Nanobody mutations at a strand surface of a lotus Bet v I/Major latex protein domain

A threonine near the target's N terminus, where a short loop enters a strand, lay among an arginine, a threonine and two aromatic side chains of the starting nanobody. The target was the Bet v I/Major latex protein domain-containing protein from Nelumbo nucifera, and its sequence here may represent a single domain. All structures and binding outcomes were computed, and none was checked by experiment.

Target: MALTGTVQIEKEIQSSPKKFFHRFMDLPSHFHKAVGHDSHRSTLLEGDGKNVGSLLHFNYALDGTTVRGTVFKIEALHEEKYLVIFGGHEGDALKRYKVVKIIYQVIPKHPKSSVICSIEYEKLNESVPDPTDYVNYGGKIIEGIDGIALQD

Starting nanobody (VHH, 122 residues): QVQLVESGGALVQPGGSLRLSCAASGFTVFGSLMRWYRQAPGKEREWVATIFSRSVSTAYEDSVKGRFTISRDDARNTVYLQMNSLKPEDTAVYYCAKENFSYFFRPSTDSWGQGTQVTVSS

Predicted starting complex, target first:
């Protein structure tokens, strides 16, 4: 059985792709508001948070109660495609996944655009479940950032 | 239409090397999670290697780590499996696969090629 795979979720957004992506790339300013809980934080550790190589620490609760921490590195950024890839660098996500790459892309469409969150992964072993909890949380981030982008 | 055509399978001696190719059409290999699988006679198909989309990141089944290397050539839309230090237990039909992901609660499925036979003589 393969230890690798992809899970994804797609969320329709009300904000324009440009506004959404601008707010999304400023997660340290918006993360706690986007997901609506004080224990959910994003902190810039290295870089400017908007370039490849930036390191961001996230505190998050996938089930709403158990707070976890993971450092993600921006591994790719294509502003013209509204695409960014976060790679798991260290922390709680890596206790289950040897590789975890979280890919966000805004898909411009009429009448409303969407954002896809995809997670490509390698499990540490066969007993690890697919990261559906992580991708569902990615959907919450999309919805929250959309709400913030609309306020301006 | 998605198509995957494997080639390069051969009869080789133990310790030998072989490079398999997987020519893809109907999609870009760069934008897809691509895998190699193998199936020995009377056995279930088993995962061998993965190359992640838009990345140089790779993953390998334990028994092939250090001996096999998955790679791709984006210009030729082709995936490769370089197999070194071949052993009789590597004898199998090798399949290239493209991951198709599905929304919601279904695991991803793969699109498969027809396979190429690798035989390592004992």
């Amino acid at each position: 059985m393969a230890l690798t795979g992809t899970v994804q979720i797609e969320k329709e957004i009300q904000s324009s792709p440009k506004k959404f992506f601008h707010r999304f790339m400023d997660l340290p300013s918006h993360f706690h508001k986007a997901v609506g809980h004080d224990s959910h934080r994003s902190t810039l550790l290295e870089g400017d948070g908007k370039n490849v190589g930036s390191l961001l620490h996230f505190n998050y609760a996938l089930d709403g109660t158990t707070v976890r921490g993971t450092v993600f590195k921006i591994e790719a950024l294509h502003e013209e495609k509204y695409l960014v890839i976060f790679g798991g660098h260290e922390g709680d996500a890596l206790k289950r996944y040897k590789v975890v790459k979280i890919i966000y892309q805004v898909i411009p469409k009429h009448p409303k655009s969407s954002v896809i969150c995809s997670i490509e992964y390698e499990k540490l072993n066969e007993s690890v479940p697919d990261p559906t909890d992580y991708v569902n949380y990615g959907g919450k981030i999309i919805e929250g950032i959309d709400g913030i982008a609309l306020q301006d | 239409q998605v198509q995957l055509v494997e080639s390069g399978g051969a009869l080789v001696q133990p310790g030998g090397s072989l490079r398999l190719s997987c020519a893809a059409s109907g999609f870009t290999v760069f934008g897809s999670l691509m895998r190699w699988y193998r199936q020995a006679p009377g056995k279930e198909r088993e995962w061998v290697a993965t190359i992640f989309s838009r990345s140089v990141s790779t993953a390998y089944e334990d028994s092939v780590k250090g001996r096999f290397t998955i790679s791709r050539d984006d210009a030729r839309n082709t995936v490769y499996l370089q197999m070194n230090s071949l052993k009789p237990e590597d004898t199998a039909v090798y399949y290239c696969a493209k991951e198709n992901f599905s929304y919601f609660f279904r695991p991803s499925t793969d699109s498969w090629g027809q396979g190429t036979q690798v035989t390592v003589s004992s």

Numbering runs sequentially along each chain rather than by an antibody scheme, making that target threonine T4. Each mutant was built from and compared with the current lead, initially the starting nanobody.

R35I in the binder was a predicted regression from the current lead. In CDR1, R35 had hydrogen-bonded to both the backbone and the side chain of target T4. The isoleucine side chain is short and cannot donate hydrogen bonds, which may explain why the mutant could not be placed reliably on the target.

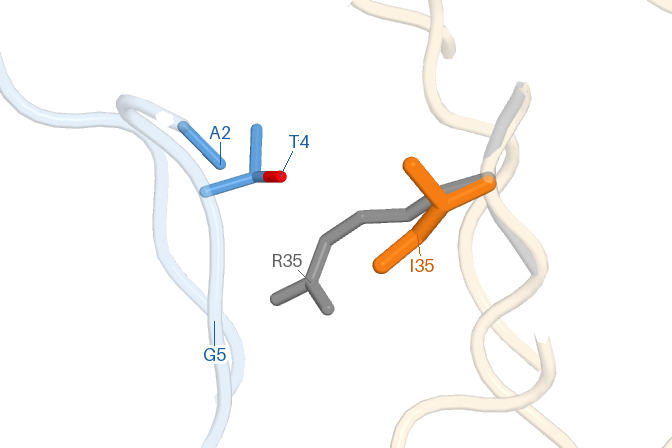
R35I laid onto the earlier pose, with the old side chain in gray, the new one in orange and target A2, T4 and G5 in blue. Here and below, any dashes link polar atoms that lie close in one sampled model; the text follows the consensus of the predictions, so the two can differ.

Introducing S53T and F101L into the binder decreased its predicted affinity for the target. S53 in CDR2 had hydrogen-bonded to target E120 through its backbone and hydroxyl, while F101 in CDR3 had rested against target T6 and Q8. Both mutations were chemically modest, but the resulting pose was uncertain and their effects could not be separated.

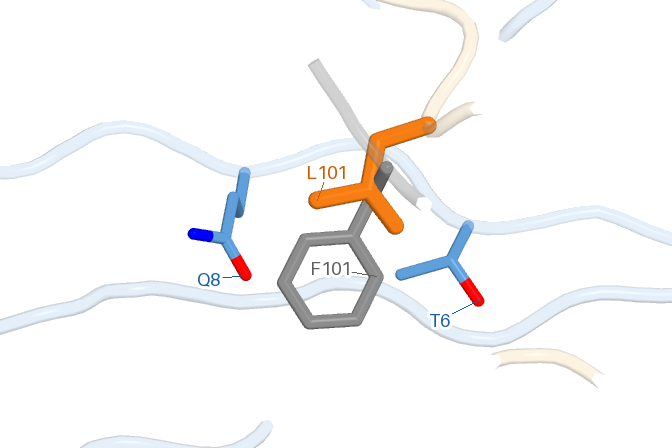
F101L beside target T6 and Q8.

S55Q with E99Y gave a worse predicted binder. S55 in CDR2 had only grazed target K101, whereas E99 in CDR3 had lain against target G5 and T6 and hydrogen-bonded to the backbone and side chain of T6. A bulky tyrosine would probably struggle to reproduce those carboxylate bonds, although no dependable pose emerged and S55Q may have contributed.

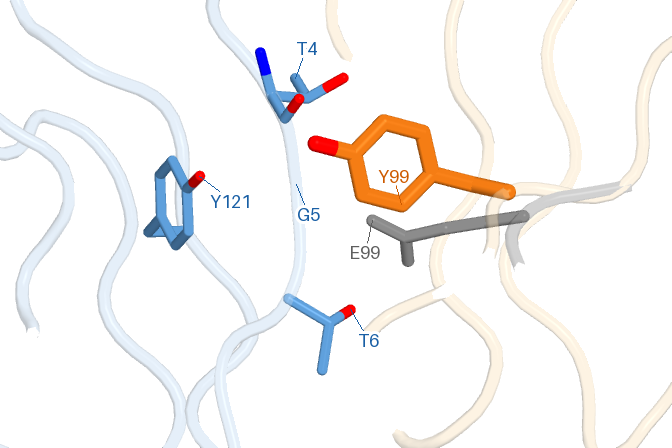
E99Y laid onto the earlier pose, near target T4, G5, T6 and Y121.

The L33N and F105G mutant was computed to fall behind the current lead. L33 in CDR1 had covered target G5, and F105 in CDR3 had no consistent partner. Glycine leaves the strand backbone open to a nonpolar neighbor, a role that may suit asparagine poorly. The mutant's position was unresolved, so this remained an inference.

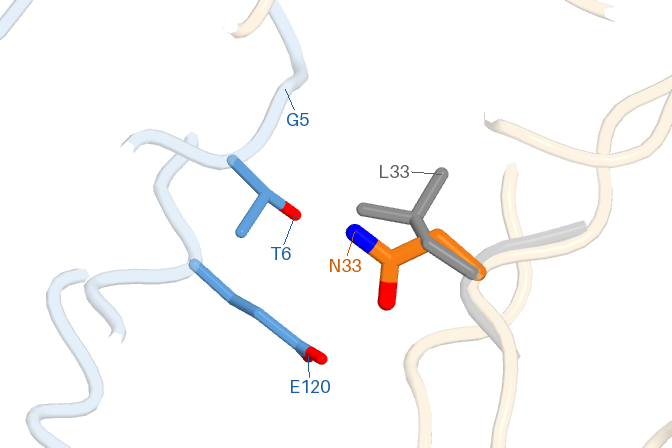
L33N laid onto the earlier pose, near target G5, T6 and E120.

Introducing S53N alone lowered the binder's expected affinity and left it without a well-defined pose. Asparagine can still form hydrogen bonds, but its larger amide presumably could not match the close approach of serine to target E120. The starting nanobody remained the current lead.

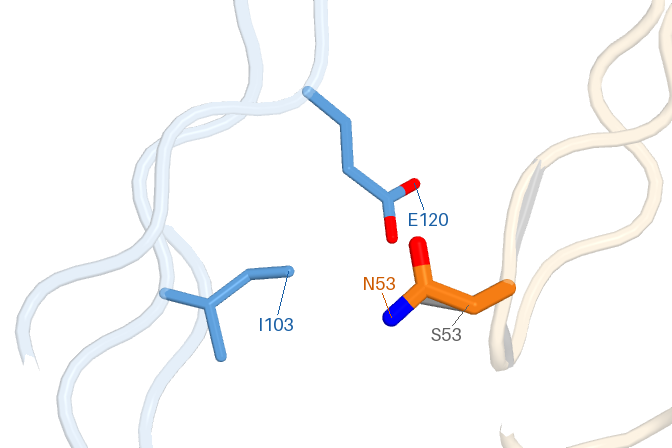
S53N laid onto the earlier pose, near target I103 and E120.

F101V produced a far better predicted binder. Valine kept the contacts that phenylalanine had made with target T6 and Q8, and binder F105 newly settled against T132 on a target helix. A compact, branched side chain may have let CDR3 sit more comfortably against the strand, although the contacts at position 101 did not themselves explain so large a gain. This mutant became the current lead.

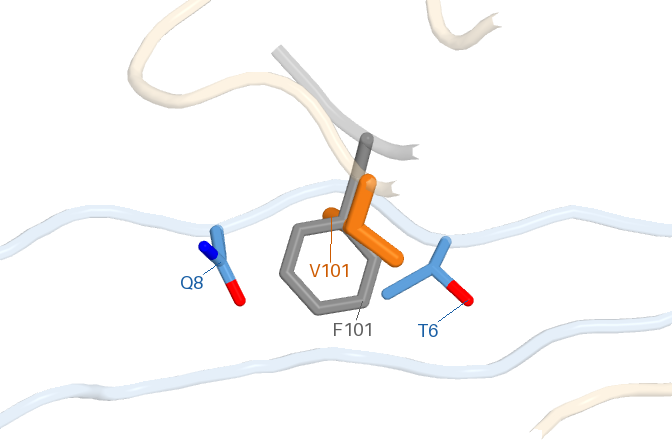
F101V beside target T6 and Q8.

R35H with R54F was a large predicted regression from the current lead. Binder R35 had supplied hydrogen bonds to target T4, and R54 in CDR2 had leaned on target I85. No reliable complex was obtained. Histidine is polar but lacks the reach of arginine, a plausible cause given the R35I result, though R54F was not examined separately.

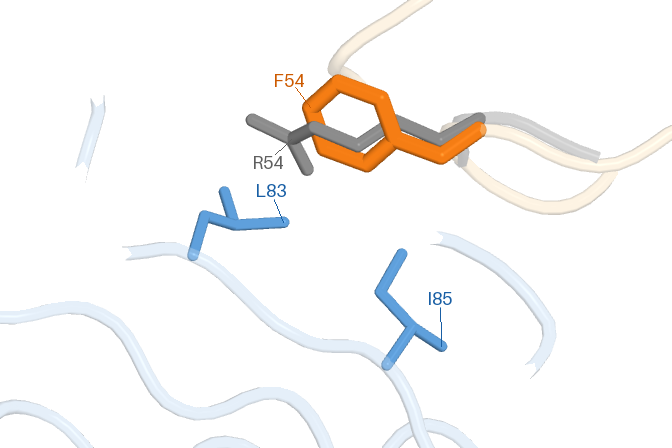
R54F laid onto the earlier pose, near target L83 and I85.

Introducing R35S and T50I sharply decreased the binder's predicted affinity. Both original residues had hydrogen-bonded to target T4, with T50 reaching it from CDR2. Serine is much shorter than arginine, and isoleucine keeps threonine's branching without its hydroxyl. The pair probably deprived T4 of its polar partners, but the pose was too uncertain to show this.

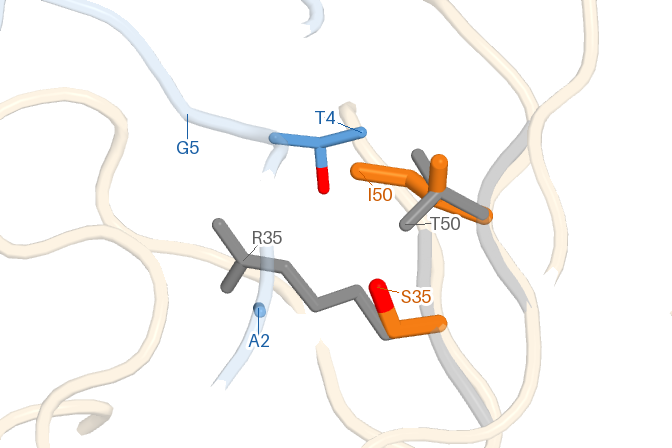
R35S and T50I laid onto the earlier pose, near target A2, T4 and G5.

S55T made a far worse binder in the prediction. Where serine had just brushed target K101, threonine pressed against target I85 and K101 and hydrogen-bonded to E120. Binder R54 left target I85 for I103, Q105 and E120, while binder W47 lost target L3 and binder F52 lost target V99. The added methyl group appeared to rearrange CDR2, forming new local contacts at the expense of aromatic packing elsewhere.

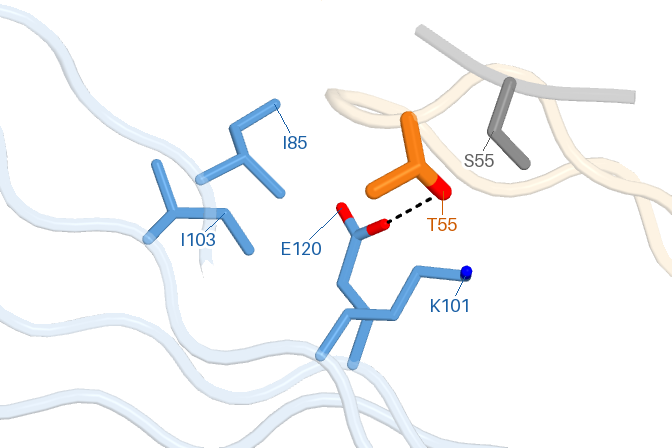
S55T among target I85, K101, I103 and E120.

S53W was a modeled step back from the current lead. Tryptophan made only glancing contact with target E120, in place of serine's hydrogen bonds. Binder R35 gained target A2 and binder R54 gained target I103 and E120, but R35 lost its bond to the T4 side chain, and binder W47 and F52 lost target L3 and V99, respectively. The large ring seemed to disturb the fit well beyond its own position.

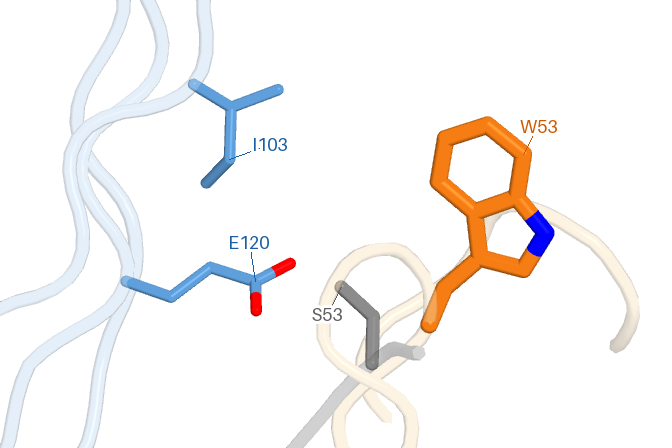
S53W beside target I103 and E120.

Introducing E99Q and F104E greatly reduced computed affinity, and no trustworthy pose remained. E99Q removed the charge from the binder side chain that had accepted hydrogen bonds from target T6. F104E added a charge at a CDR3 position that had no persistent contact. Weaker bonding to the strand, a changed loop shape or both could have been responsible.

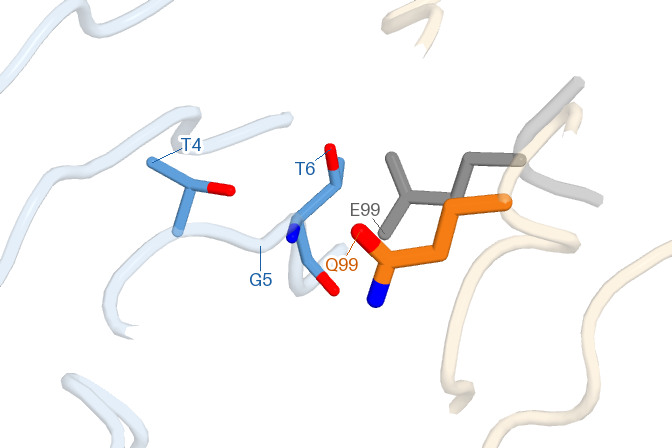
E99Q beside target T4, G5 and T6.

F105I with S108R yielded a worse predicted binder. F105 had lain against target helix residues T132 and N136, and isoleucine kept neither contact. At the previously unengaged CDR3 position 108, arginine formed a hydrogen bond to target Y121 and a salt bridge to target D130, but also approached the positively charged target K123. Binder W47 lost target L3. Lost packing and charge repulsion may have outweighed the new polar contacts.

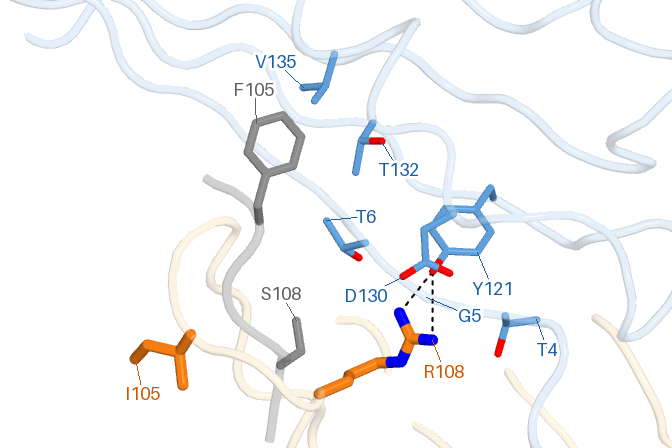
S108R and F105I, with target residues including Y121, D130, T132 and V135.

G31E with S55T was a predicted improvement on the current lead. E31 in CDR1 lightly touched target K81, where glycine had no regular partner, and T55 rested against target K101. Binder R35 gained contact with target A2, binder W47 with target T4 and binder F104 with target N136, while binder F105 left target T132.

Because S55T alone had fared far worse in the same background, G31E accounted for the difference. Its faint contact explained little, although attraction to the lysine or a stiffer CDR1 may have altered how the loops sat. Both mutations were carried forward with F101V.

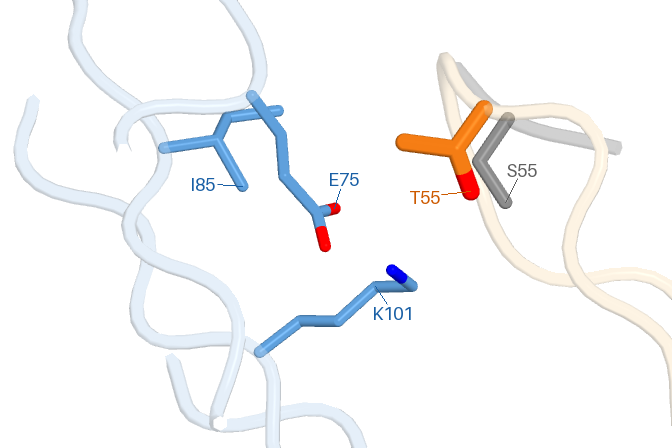
S55T near target E75, I85 and K101.

Introducing R35M and T55Y strongly decreased expected affinity and left the binding geometry undetermined. R35 had contacted target A2 as well as bonding to T4, and T55 had lain against target K101. Methionine offers length without arginine's hydrogen-bond donors, in keeping with the other setbacks involving position 35. Tyrosine may also have crowded the surface around K101.

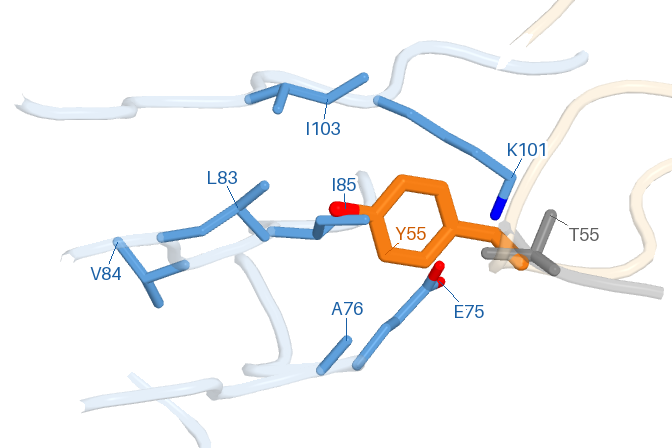
T55Y laid onto the earlier pose, with target residues including E75, L83, I85, K101 and I103.

V56S with F105G gave a better predicted binder. Neither position, in CDR2 and CDR3 respectively, held a stable contact before or after, so the contacts did not explain the gain. F105G had earlier accompanied a loss when paired with L33N, but both its partner mutation and the background now differed. This mutant became the current lead.

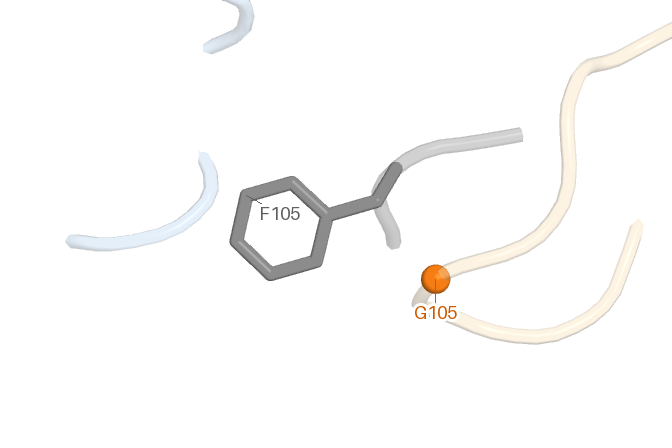
F105G, with no target residue close enough to be drawn.

S53R with S108L was a large computed regression from the current lead. R53 lay against target E120 and formed a salt bridge with it, but serine's backbone and hydroxyl hydrogen bonds were gone. L108 lost the marginal contact that S108 had made with target T6. Although the mutations were not separated, the result was consistent with a need for serine's close fit at position 53 that complementary charge could not meet.

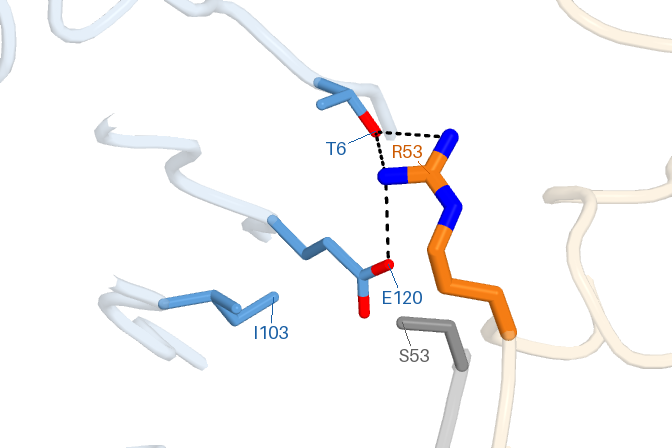
S53R near target T6, I103 and E120.

The best design overall carried G31E, S55T, V56S, F101V and F105G. It was predicted to bind far better than the starting nanobody, and its interface was modeled with confidence.

Final nanobody: QVQLVESGGALVQPGGSLRLSCAASGFTVFESLMRWYRQAPGKEREWVATIFSRTSSTAYEDSVKGRFTISRDDARNTVYLQMNSLKPEDTAVYYCAKENVSYFGRPSTDSWGQGTQVTVSS

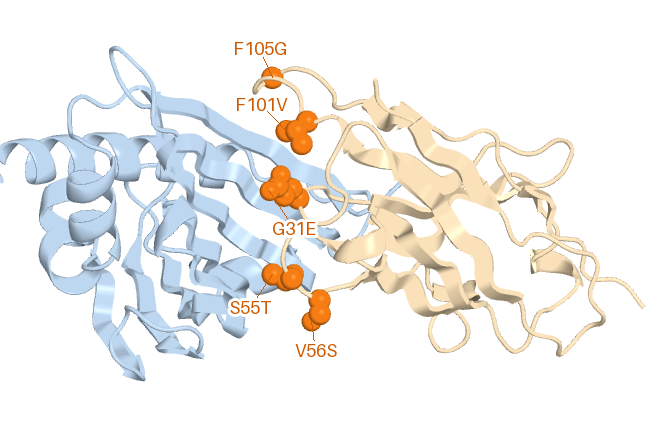
The whole final complex, with the target in pale blue, the binder in pale orange and the side chains that differ from the start as orange spheres.

The predictions favored a binder that satisfied the polar groups of the target's N-terminal strand, with a long donor at R35 and a hydroxyl at T50 for target T4, and a carboxylate at E99 for target T6. Nonpolar side chains surrounded these bonds: binder L33 over target G5, framework W47 against target A2 to T4, and binder F52 against target T4, V99, E120 and Y121. Single mutations supported arginine at binder position 35, compact valine over phenylalanine at 101, facing target T6 and Q8, and small serine at 53, facing target E120. The other preferences rested on modeled contacts or paired mutations.

Toward the edge of the site, binder F104 met the target helix at T132 and N136, and threonine at binder position 55 was favored beside target K101 only in the presence of E31. The predictions argued against replacing R35, enlarging S53, or accepting new hydrogen bonds and salt bridges at the cost of the aromatic packing around the target's N-terminal strand.